# Side-chain substitutions in a minibinder against a bacterial EF-hand protein

The target, a bacterial EF-hand domain-containing protein, presents aromatic and aliphatic side chains interspersed with aspartates and glutamates. A binder must cover the nonpolar surface while accommodating the nearby negative charge. The starting design is an 86-residue helical minibinder.

Target: MPELDQDQIEEMKESFDYFDTDKNGQIDFNEFVQFMGVLDSEMSNEEMEVGFDIIDSDNNGAIDFDEFMDWWSEL

Starting design: NNNKKKKRRKLLRRIKRIARDLTREFKKNKKKIKKKFSDATVRFLDRNLRIMMRRAKREKEASPMLIMLALLMAMALKRVMKVVLQ

Predicted structure:
């Protein structure tokens, strides 16, 4: 039931873009690793790999913002 | 920027609810998740859910780091639960 309003979607997109250093609309594994390293410097490479694989449902090597927005809109 | 801080505080309240709901769902289903996923996967979920809860409690407004973590963890747990509940 609780939907994100347009302002919240904009804030989420800005945060996604902050970490999308290539500005290609996607977070690749290297960007994911950099993010995770800032968040928790003790996370292992194995944990980062499995986490990325779970989130990257298309197995295309990147996490898409549109994929996230589709998930969120179904809530 | 007062308007932007107001929006981020509203988003923080939403993220706190998401963090609680995801953590509850993870704990409720941890045994089933362990049966179908590696130890590394379980540690990834557990560690990041704990980090998200701690940051959500400490921050006064949703930072880009917290927002991104919430997005990633919501996606990750939804996908894990799809496998577990099949």
């Amino acid at each position: 039931m609780p939907e994100l309003d347009q302002d919240q979607i904009e804030e989420m997109k800005e945060s996604f873009d902050y970490f999308d250093t290539d500005k290609n609309g996607q977070i690749d594994f290297n960007e994911f690793v950099q993010f995770m390293g800032v968040l928790d410097s003790e996370m292992s490479n194995e944990e980062m790999e499995v986490g990325f694989d779970i989130i990257d449902s298309d197995n295309n090597g990147a996490i898409d913002f549109d994929e996230f927005m589709d998930w969120w809109s179904e809530l | 920027n007062n308007n932007k801080k107001k929006k981020r505080r509203k988003l923080l309240r939403r993220i706190k609810r998401i963090a609680r709901d995801l953590t509850r769902e993870f704990k409720k289903n941890k045994k089933k998740i362990k049966k179908k996923f590696s130890d590394a996967t379980v540690r990834f979920l557990d560690r990041n859910l704990r980090i998200m809860m701690r940051r959500a409690k400490r921050e006064k407004e949703a930072s880009p780091m917290l927002i991104m973590l919430a997005l990633l963890m919501a996606m990750a747990l939804k996908r894990v639960m799809k496998v577990v509940l099949q």

All structures and effects described here come from computation, not experiment. Each trial modifies the current lead, initially the starting design, and is compared with it.

## Trial 1: R14→L and M75→L

Binder R14 in helix 1 touches target P2 and W72 and hydrogen-bonds to the P2 backbone; binder M75 in helix 3 touches target I55 and F68. With leucine at both positions, predicted affinity is essentially unchanged, and the lead stays. L14 keeps only the nonpolar P2 contact, while L75 adds target W71, so losses and gains may cancel.

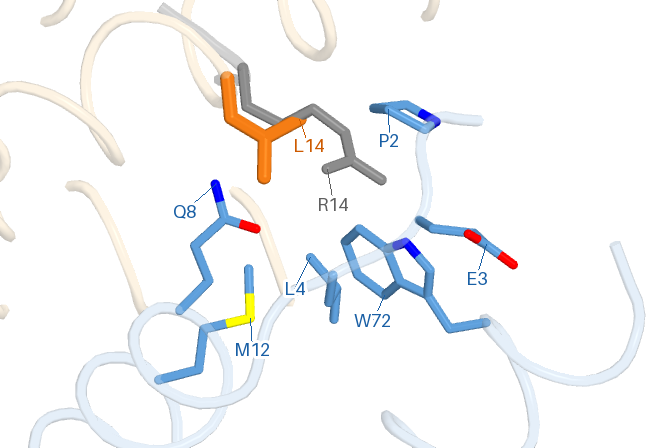
R14→L near target P2 and W72, with the old side chain gray, the new one orange and target residues blue. Each close-up shows one of several predicted models, with close polar atoms joined by dashes; some don't hold up in repeat predictions, and the text doesn't count them.

## Trial 2: R8→K and R47→K

Binder R8 (helix 1) and R47 (helix 2) form salt bridges with target E11 and D40, respectively. The lysine variant ranks about the same and is not adopted. K8 merely touches E11, but K47 pairs with target E47 and hydrogen-bonds to the E42 backbone. Neighboring acids apparently offer alternative partners.

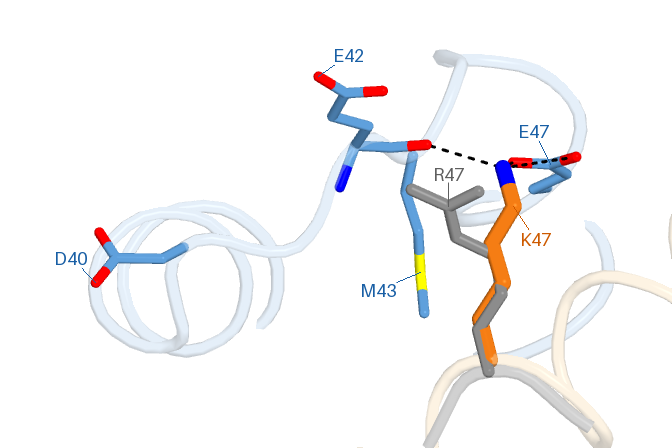
R47→K among target D40, E42 and E47.

## Trial 3: I67→E and L72→Q

In helix 3, binder I67 rests against target M12 and S15, and binder L72 against target F32, F35 and I55. The modelled interface deteriorates sharply. E67 hydrogen-bonds to S15 but loses M12 and approaches the like charge of target E11, while Q72 places an amide among hydrophobic groups. Either mismatch could be costly.

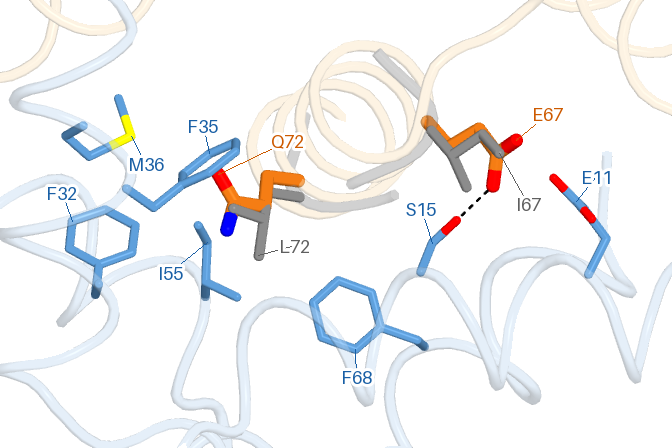
I67→E and L72→Q with target E11, S15, F32 and F35.

## Trial 4: L11→F and R55→M

Binder L11 in helix 1 contacts target Q8, and binder R55 in helix 2 contacts target L39. Predicted affinity falls steeply. No reliable binding arrangement emerges, so contacts cannot show whether the added ring or the lost charge is responsible.

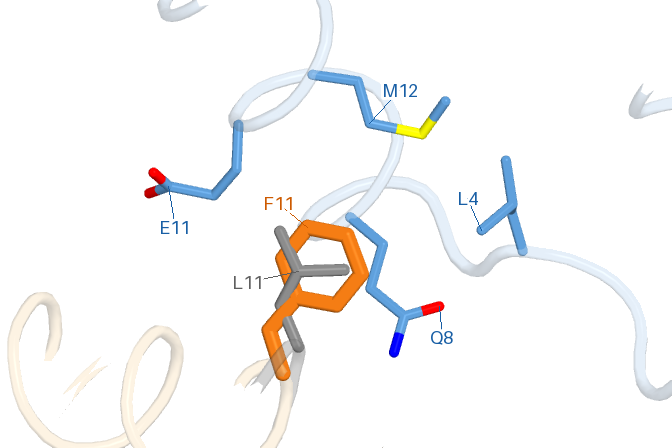
L11→F beside target L4, Q8 and M12.

## Trial 5: R43→K and R79→L

Binder R43 in helix 2 forms a salt bridge with target E47. Binder R79 in helix 3 lies along target I54, I55 and S57, hydrogen-bonding to the serine. The predicted effect is negative. Both replacements keep their neighbors but lose the polar bonds, suggesting that proximity alone is insufficient.

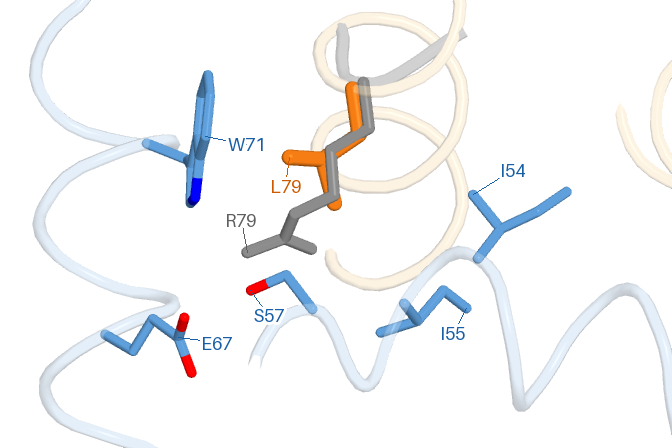
R79→L near target I54, I55 and S57.

## Trial 6: A76→M and R79→M

Binder A76 in helix 3 sits against target I55, close to where binder R79 meets target I54 and S57. This variant ranks far worse, and its placement is uncertain. Methionine may crowd the alanine's space, and it cannot reproduce arginine's hydrogen bonding.

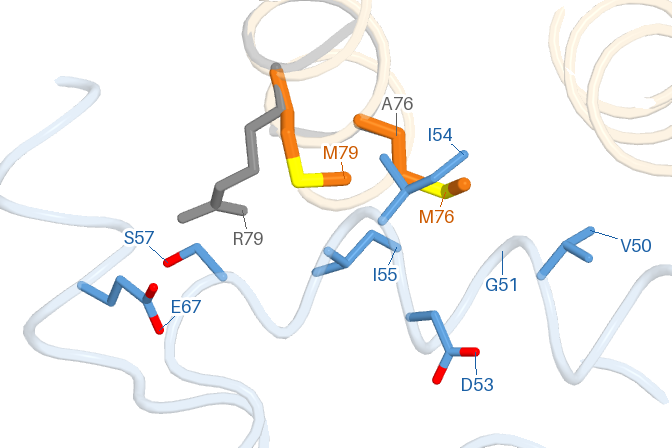
A76→M and R79→M, overlaid on the current lead's pose, near target I54, I55 and S57.

## Trial 7: K7→R and K78→H

Binder K7 in helix 1 pairs with target D7; binder K78 in helix 3 touches target W71 and pairs with E74. The predicted effect is neutral, leaving the lead in place. The new residues still touch D7 and W71, but both salt bridges disappear, so these ion pairs probably contribute little.

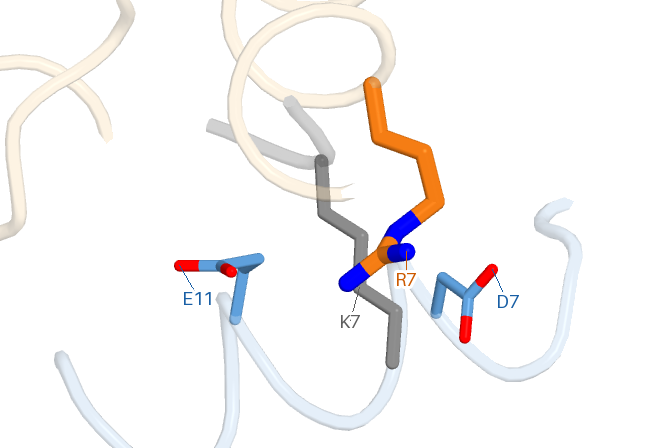
K7→R beside target D7 and E11.

## Trial 8: F44→L and M68→Y

Binder F44 in helix 2 nestles among target F32, M36, M43, E47 and G51. Binder M68 in helix 3 reaches target F16, F19, I27 and F35. The variant underperforms badly in silico, with no dependable docking geometry. Leucine may underfill one pocket, or tyrosine may bury an unpaired hydroxyl in the other.

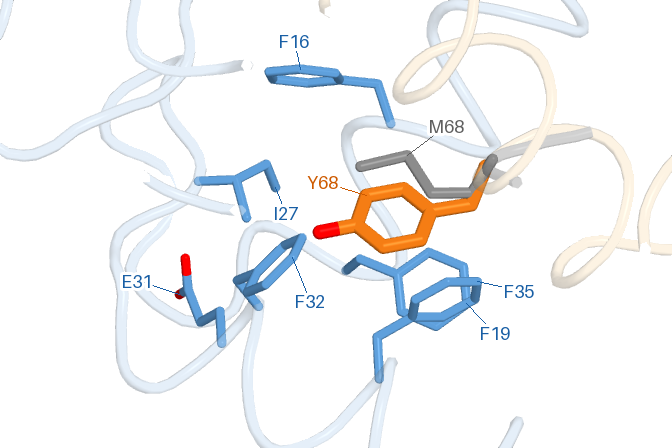
M68→Y among target F16, F19, I27 and F35.

## Trial 9: A40→Y, T41→V, I51→F and R79→Y

In helix 2, binder A40 touches target E46 and V50, T41 touches target I54, and I51 touches target L39 and D40. Binder R79 hydrogen-bonds to target S57. Predicted affinity falls. Y40 adds target E47 and V41 adds V50, but F51 loses D40, Y79 loses I55 and the hydrogen bond, and binder R47 loses its salt bridge. The added nonpolar surface seemingly fails to compensate.

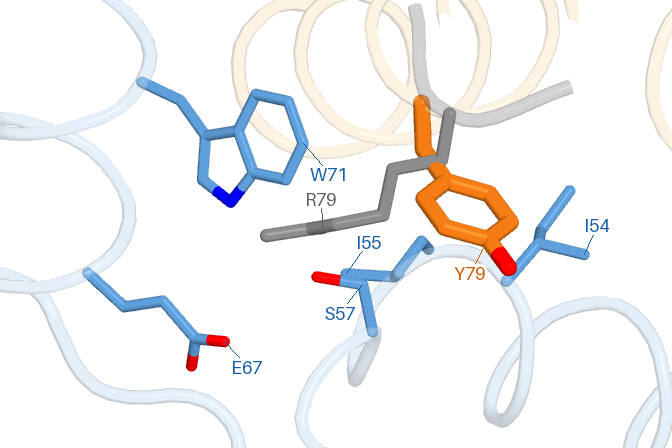
R79→Y near target I54, S57 and E67.

## Trial 10: A40→M, R47→Y, R55→Q and L69→M

Binder A40 contacts target E46 and V50, and binder R47 pairs with target D40. Binder R55 and L69, the latter in helix 3, both touch target L39. The design ranks worse. M40 adds target E47, Y47 hydrogen-bonds to the target backbone at D40 and E42, and M69 retains L39, but Q55 makes no lasting contact. Removing positive charge near an acidic loop may contribute.

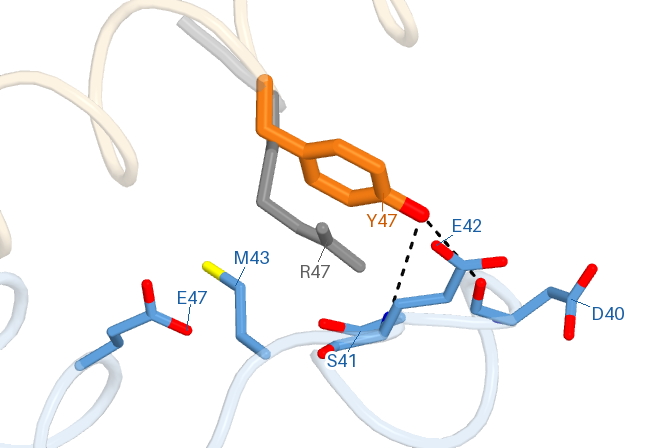
R47→Y beside target D40, S41, E42 and M43.

## Trial 11: L71→I and A76→I

Binder L71 in helix 3 contacts target M12, F68 and W72, while binder A76 contacts target I55. The modelled interface deteriorates. I71 keeps the same partners and I76 adds target G51 and I54, yet binder T41 loses I54 and binder R43 loses its close fit against target E47. Bulk at position 76 may displace helix 2.

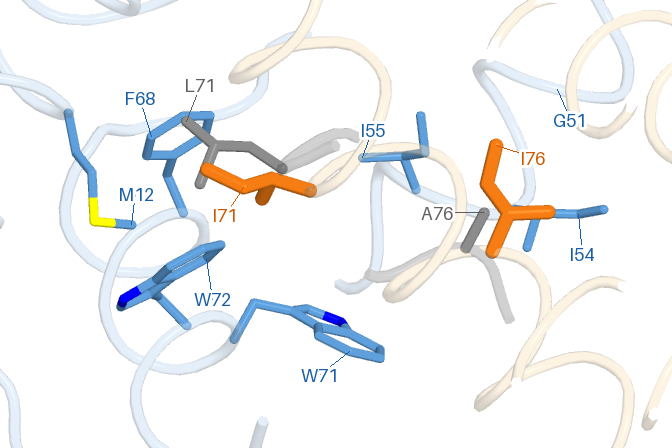
L71→I and A76→I with target M12, I54, I55 and F68.

## Trial 12: F44→Y and R47→Y

Binder F44 occupies the pocket lined by target F32, M36 and M43, and binder R47 pairs with target D40. The predicted effect is strongly negative, and the complex cannot be modelled with confidence. Since Y47 allowed a defined complex in trial 10, the hydroxyl at position 44 is the likelier cause.

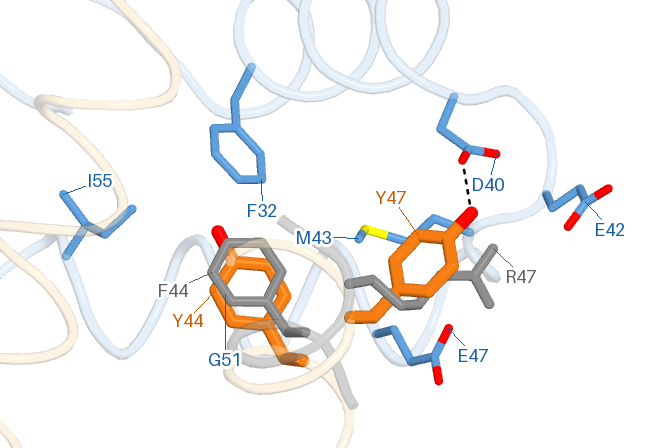
F44→Y and R47→Y near target F32, D40 and M43.

## Trial 13: K4→L, R47→L, P64→L and L72→Q

Binder K4 in helix 1 pairs with target E11 and E14, and binder R47 with target D40. In helix 3, binder P64 touches target S15, and L72 touches target F32, F35 and I55. Predicted affinity falls drastically, with no trustworthy pose. Q72 again accompanies a large decline, although the lost charges or proline could also matter.

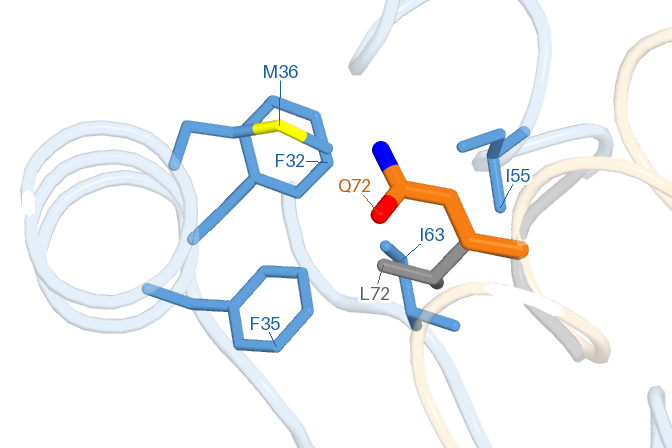
L72→Q, overlaid on the current lead's pose, among target F32, F35 and I55.

## Trial 14: I67→F and A74→F

Binder I67 contacts target M12 and S15; binder A74, also in helix 3, contacts target W71. The variant ranks much worse. The rings reach target W72 and L75, respectively, but binder A40 loses target V50 and binder F44 loses target M36. Their bulk may shift the binder and loosen contacts elsewhere.

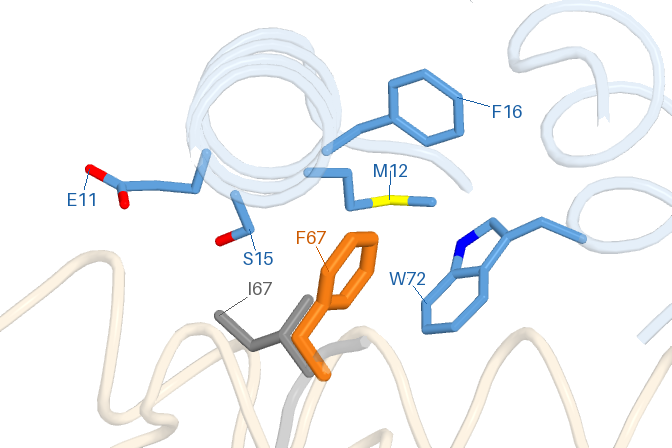
I67→F near target M12, S15 and W72.

## Trial 15: F44→I and N48→F

Binder F44 lies against target F32, M36, M43, E47 and G51, while binder N48, one turn along helix 2, only grazes target M36, L39 and M43. The modelled interface deteriorates severely, leaving the binding mode unresolved. A ring at position 48 apparently cannot stand in for the one at 44.

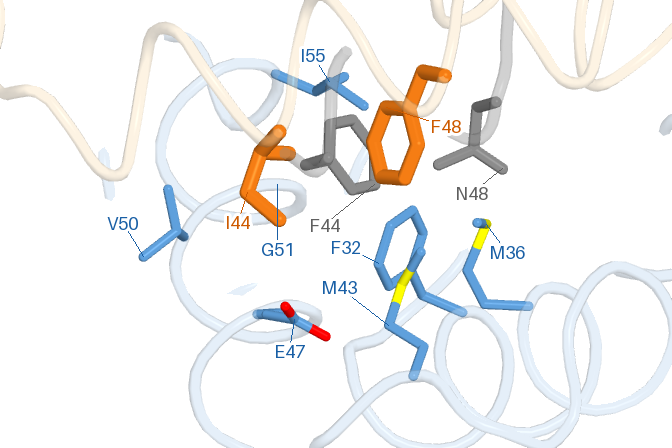
F44→I and N48→F near target F32, M36 and M43.

## Trial 16: M75→T and K78→M

Binder M75 touches target I55 and F68, and binder K78 touches target W71 while pairing with E74. Predicted affinity rises, and this variant becomes the current lead. T75 retains both partners and hydrogen-bonds to W71; M78 stays against W71 without the salt bridge. The new hydrogen bond or a less polar neighbor for the tryptophan could explain the gain.

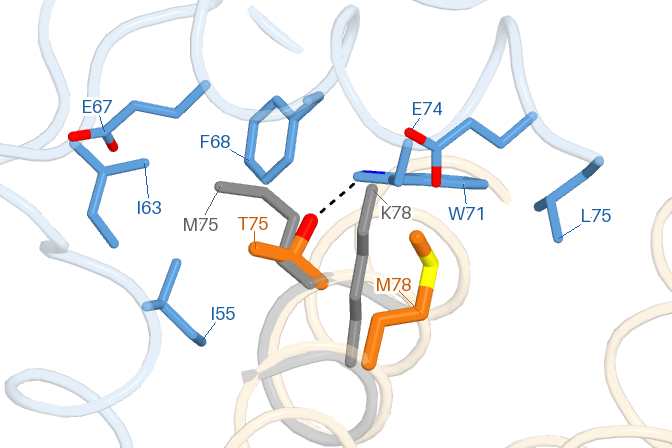
M75→T and K78→M near target I55, F68, W71 and E74.

## Trial 17: R55→K and L71→M

Binder R55 contacts target L39, and binder L71 now touches target M12, F68 and W71. The variant outperforms the current lead in silico and replaces it. K55 only brushes L39, while M71 exchanges W71 for target W72. Binder A40 and R47 regain interactions with target V50 and D40, respectively, that lapsed in trial 16. Flexible methionine may seat better than branched leucine or isoleucine, though its effect is not isolated.

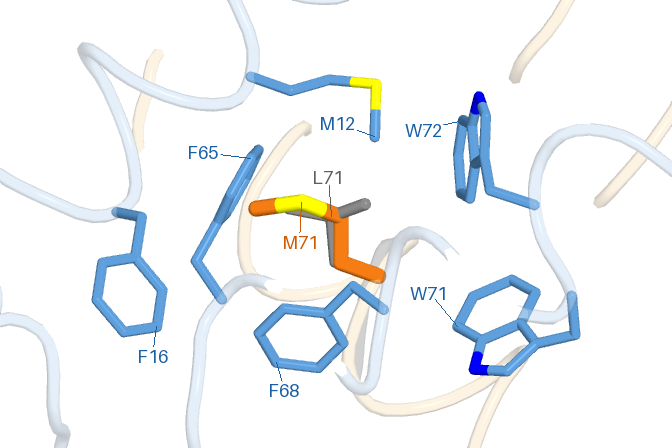
L71→M among target M12, F68, W71 and W72.

## Trial 18: F44→V, N48→F, M65→Q and L72→M

Binder F44 contacts target F32, M36, M43 and G51, with binder N48 marginally touching M36, L39 and M43. In helix 3, binder M65 meets target F19, F35, V38 and L39, and binder L72 meets target F32, F35, I55 and F68. The predicted effect is negative. V44 loses F32 and M36, although F48 covers M36; Q65 loses F35 and L39; M72 keeps its partners. Reduced nonpolar coverage is a plausible cause, but the contacts do not explain why this variant docks when the one in trial 15 does not.

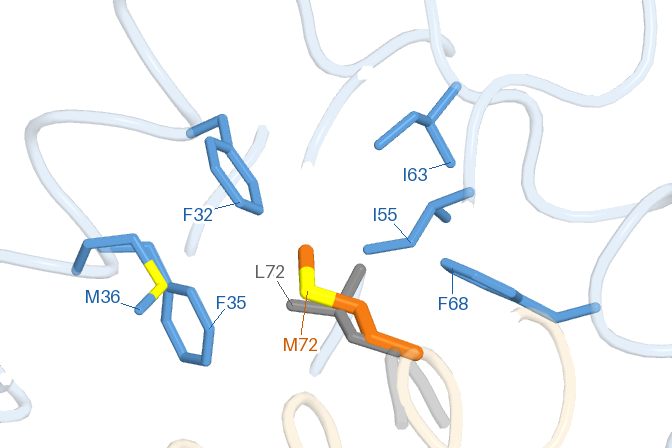
L72→M among target F32, F35, I55 and F68.

## Trial 19: N3→L, M65→E, M68→F and A74→K

Binder N3 in helix 1 has no persistent target partner. Binder M65 touches target F19, F35, V38 and L39; binder M68 touches target F16, F19 and F35; and binder A74 touches target W71. The modelled interface improves, making this the current lead.

L3 remains unengaged, E65 keeps only F19, and K74 retains W71. Binder F68 adds target I27 and F68, and the backbones of binder F68 and P64 hydrogen-bond to target S15. Phenylalanine may fill this aromatic pocket without tyrosine's polar hydroxyl, though no substitution here is tested alone.

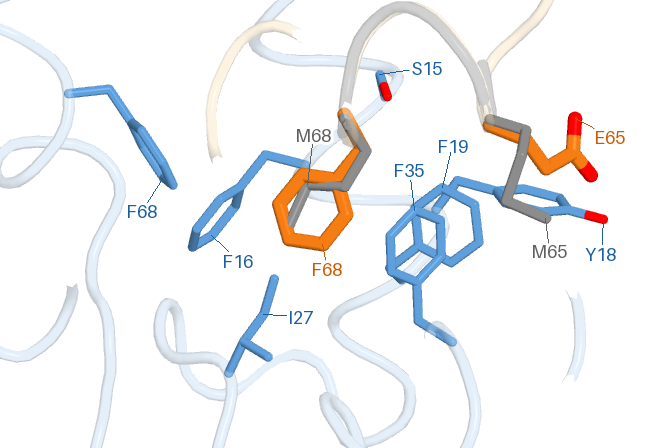
M65→E and M68→F near target S15, F16, F19, I27 and F35.

## The final design

The best design comes from trial 19 and carries N3→L, R55→K, M65→E, M68→F, L71→M, A74→K, M75→T and K78→M. It ranks far better than the start, and its interface is predicted with confidence.

Final design: NNLKKKKRRKLLRRIKRIARDLTREFKKNKKKIKKKFSDATVRFLDRNLRIMMRKAKREKEASPELIFLAMLMKTALMRVMKVVLQ

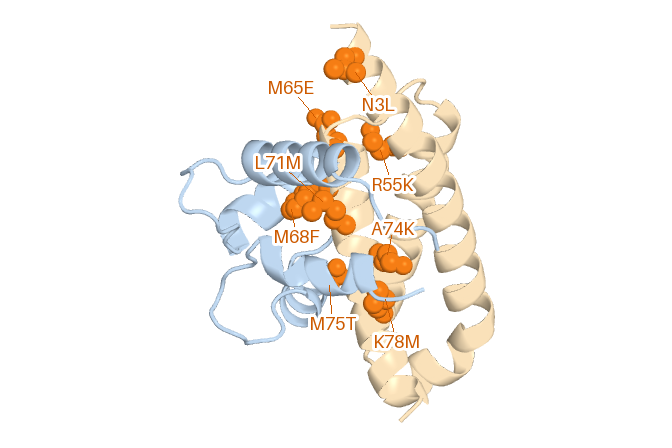
The final complex, with the target pale blue, the binder pale orange and side chains that differ from the start as orange spheres.

## What the target asks of a binder

The predictions favor a hydrophobic core built from binder helices 2 and 3. Phenylalanine suits position 44, against target F32, M36 and M43, and position 68, against target F16, F19, I27 and F35. Leucine suits position 72, beside target F32, F35 and I55. Near target M12, the preferred design has isoleucine at 67 and methionine at 71, while a small alanine at 76 faces target I55.

Around this core, the models favor binder R79, which finally pairs with target E67, and retain basic residues such as binder K4, R8 and R43 opposite target acids, although some salt bridges appear dispensable. Binder T75 and M78 are favored together near target F68 and W71, even though the threonine's hydrogen bond is absent from the final model.

The predictions argue against replacing binder F44 or R79, enlarging A76, putting glutamine at 72, or putting glutamate or phenylalanine at 67. Because every trial combines substitutions, these preferences remain inferences. Overall, they favor side chains that fit the existing pockets over added bulk or hydrophobicity.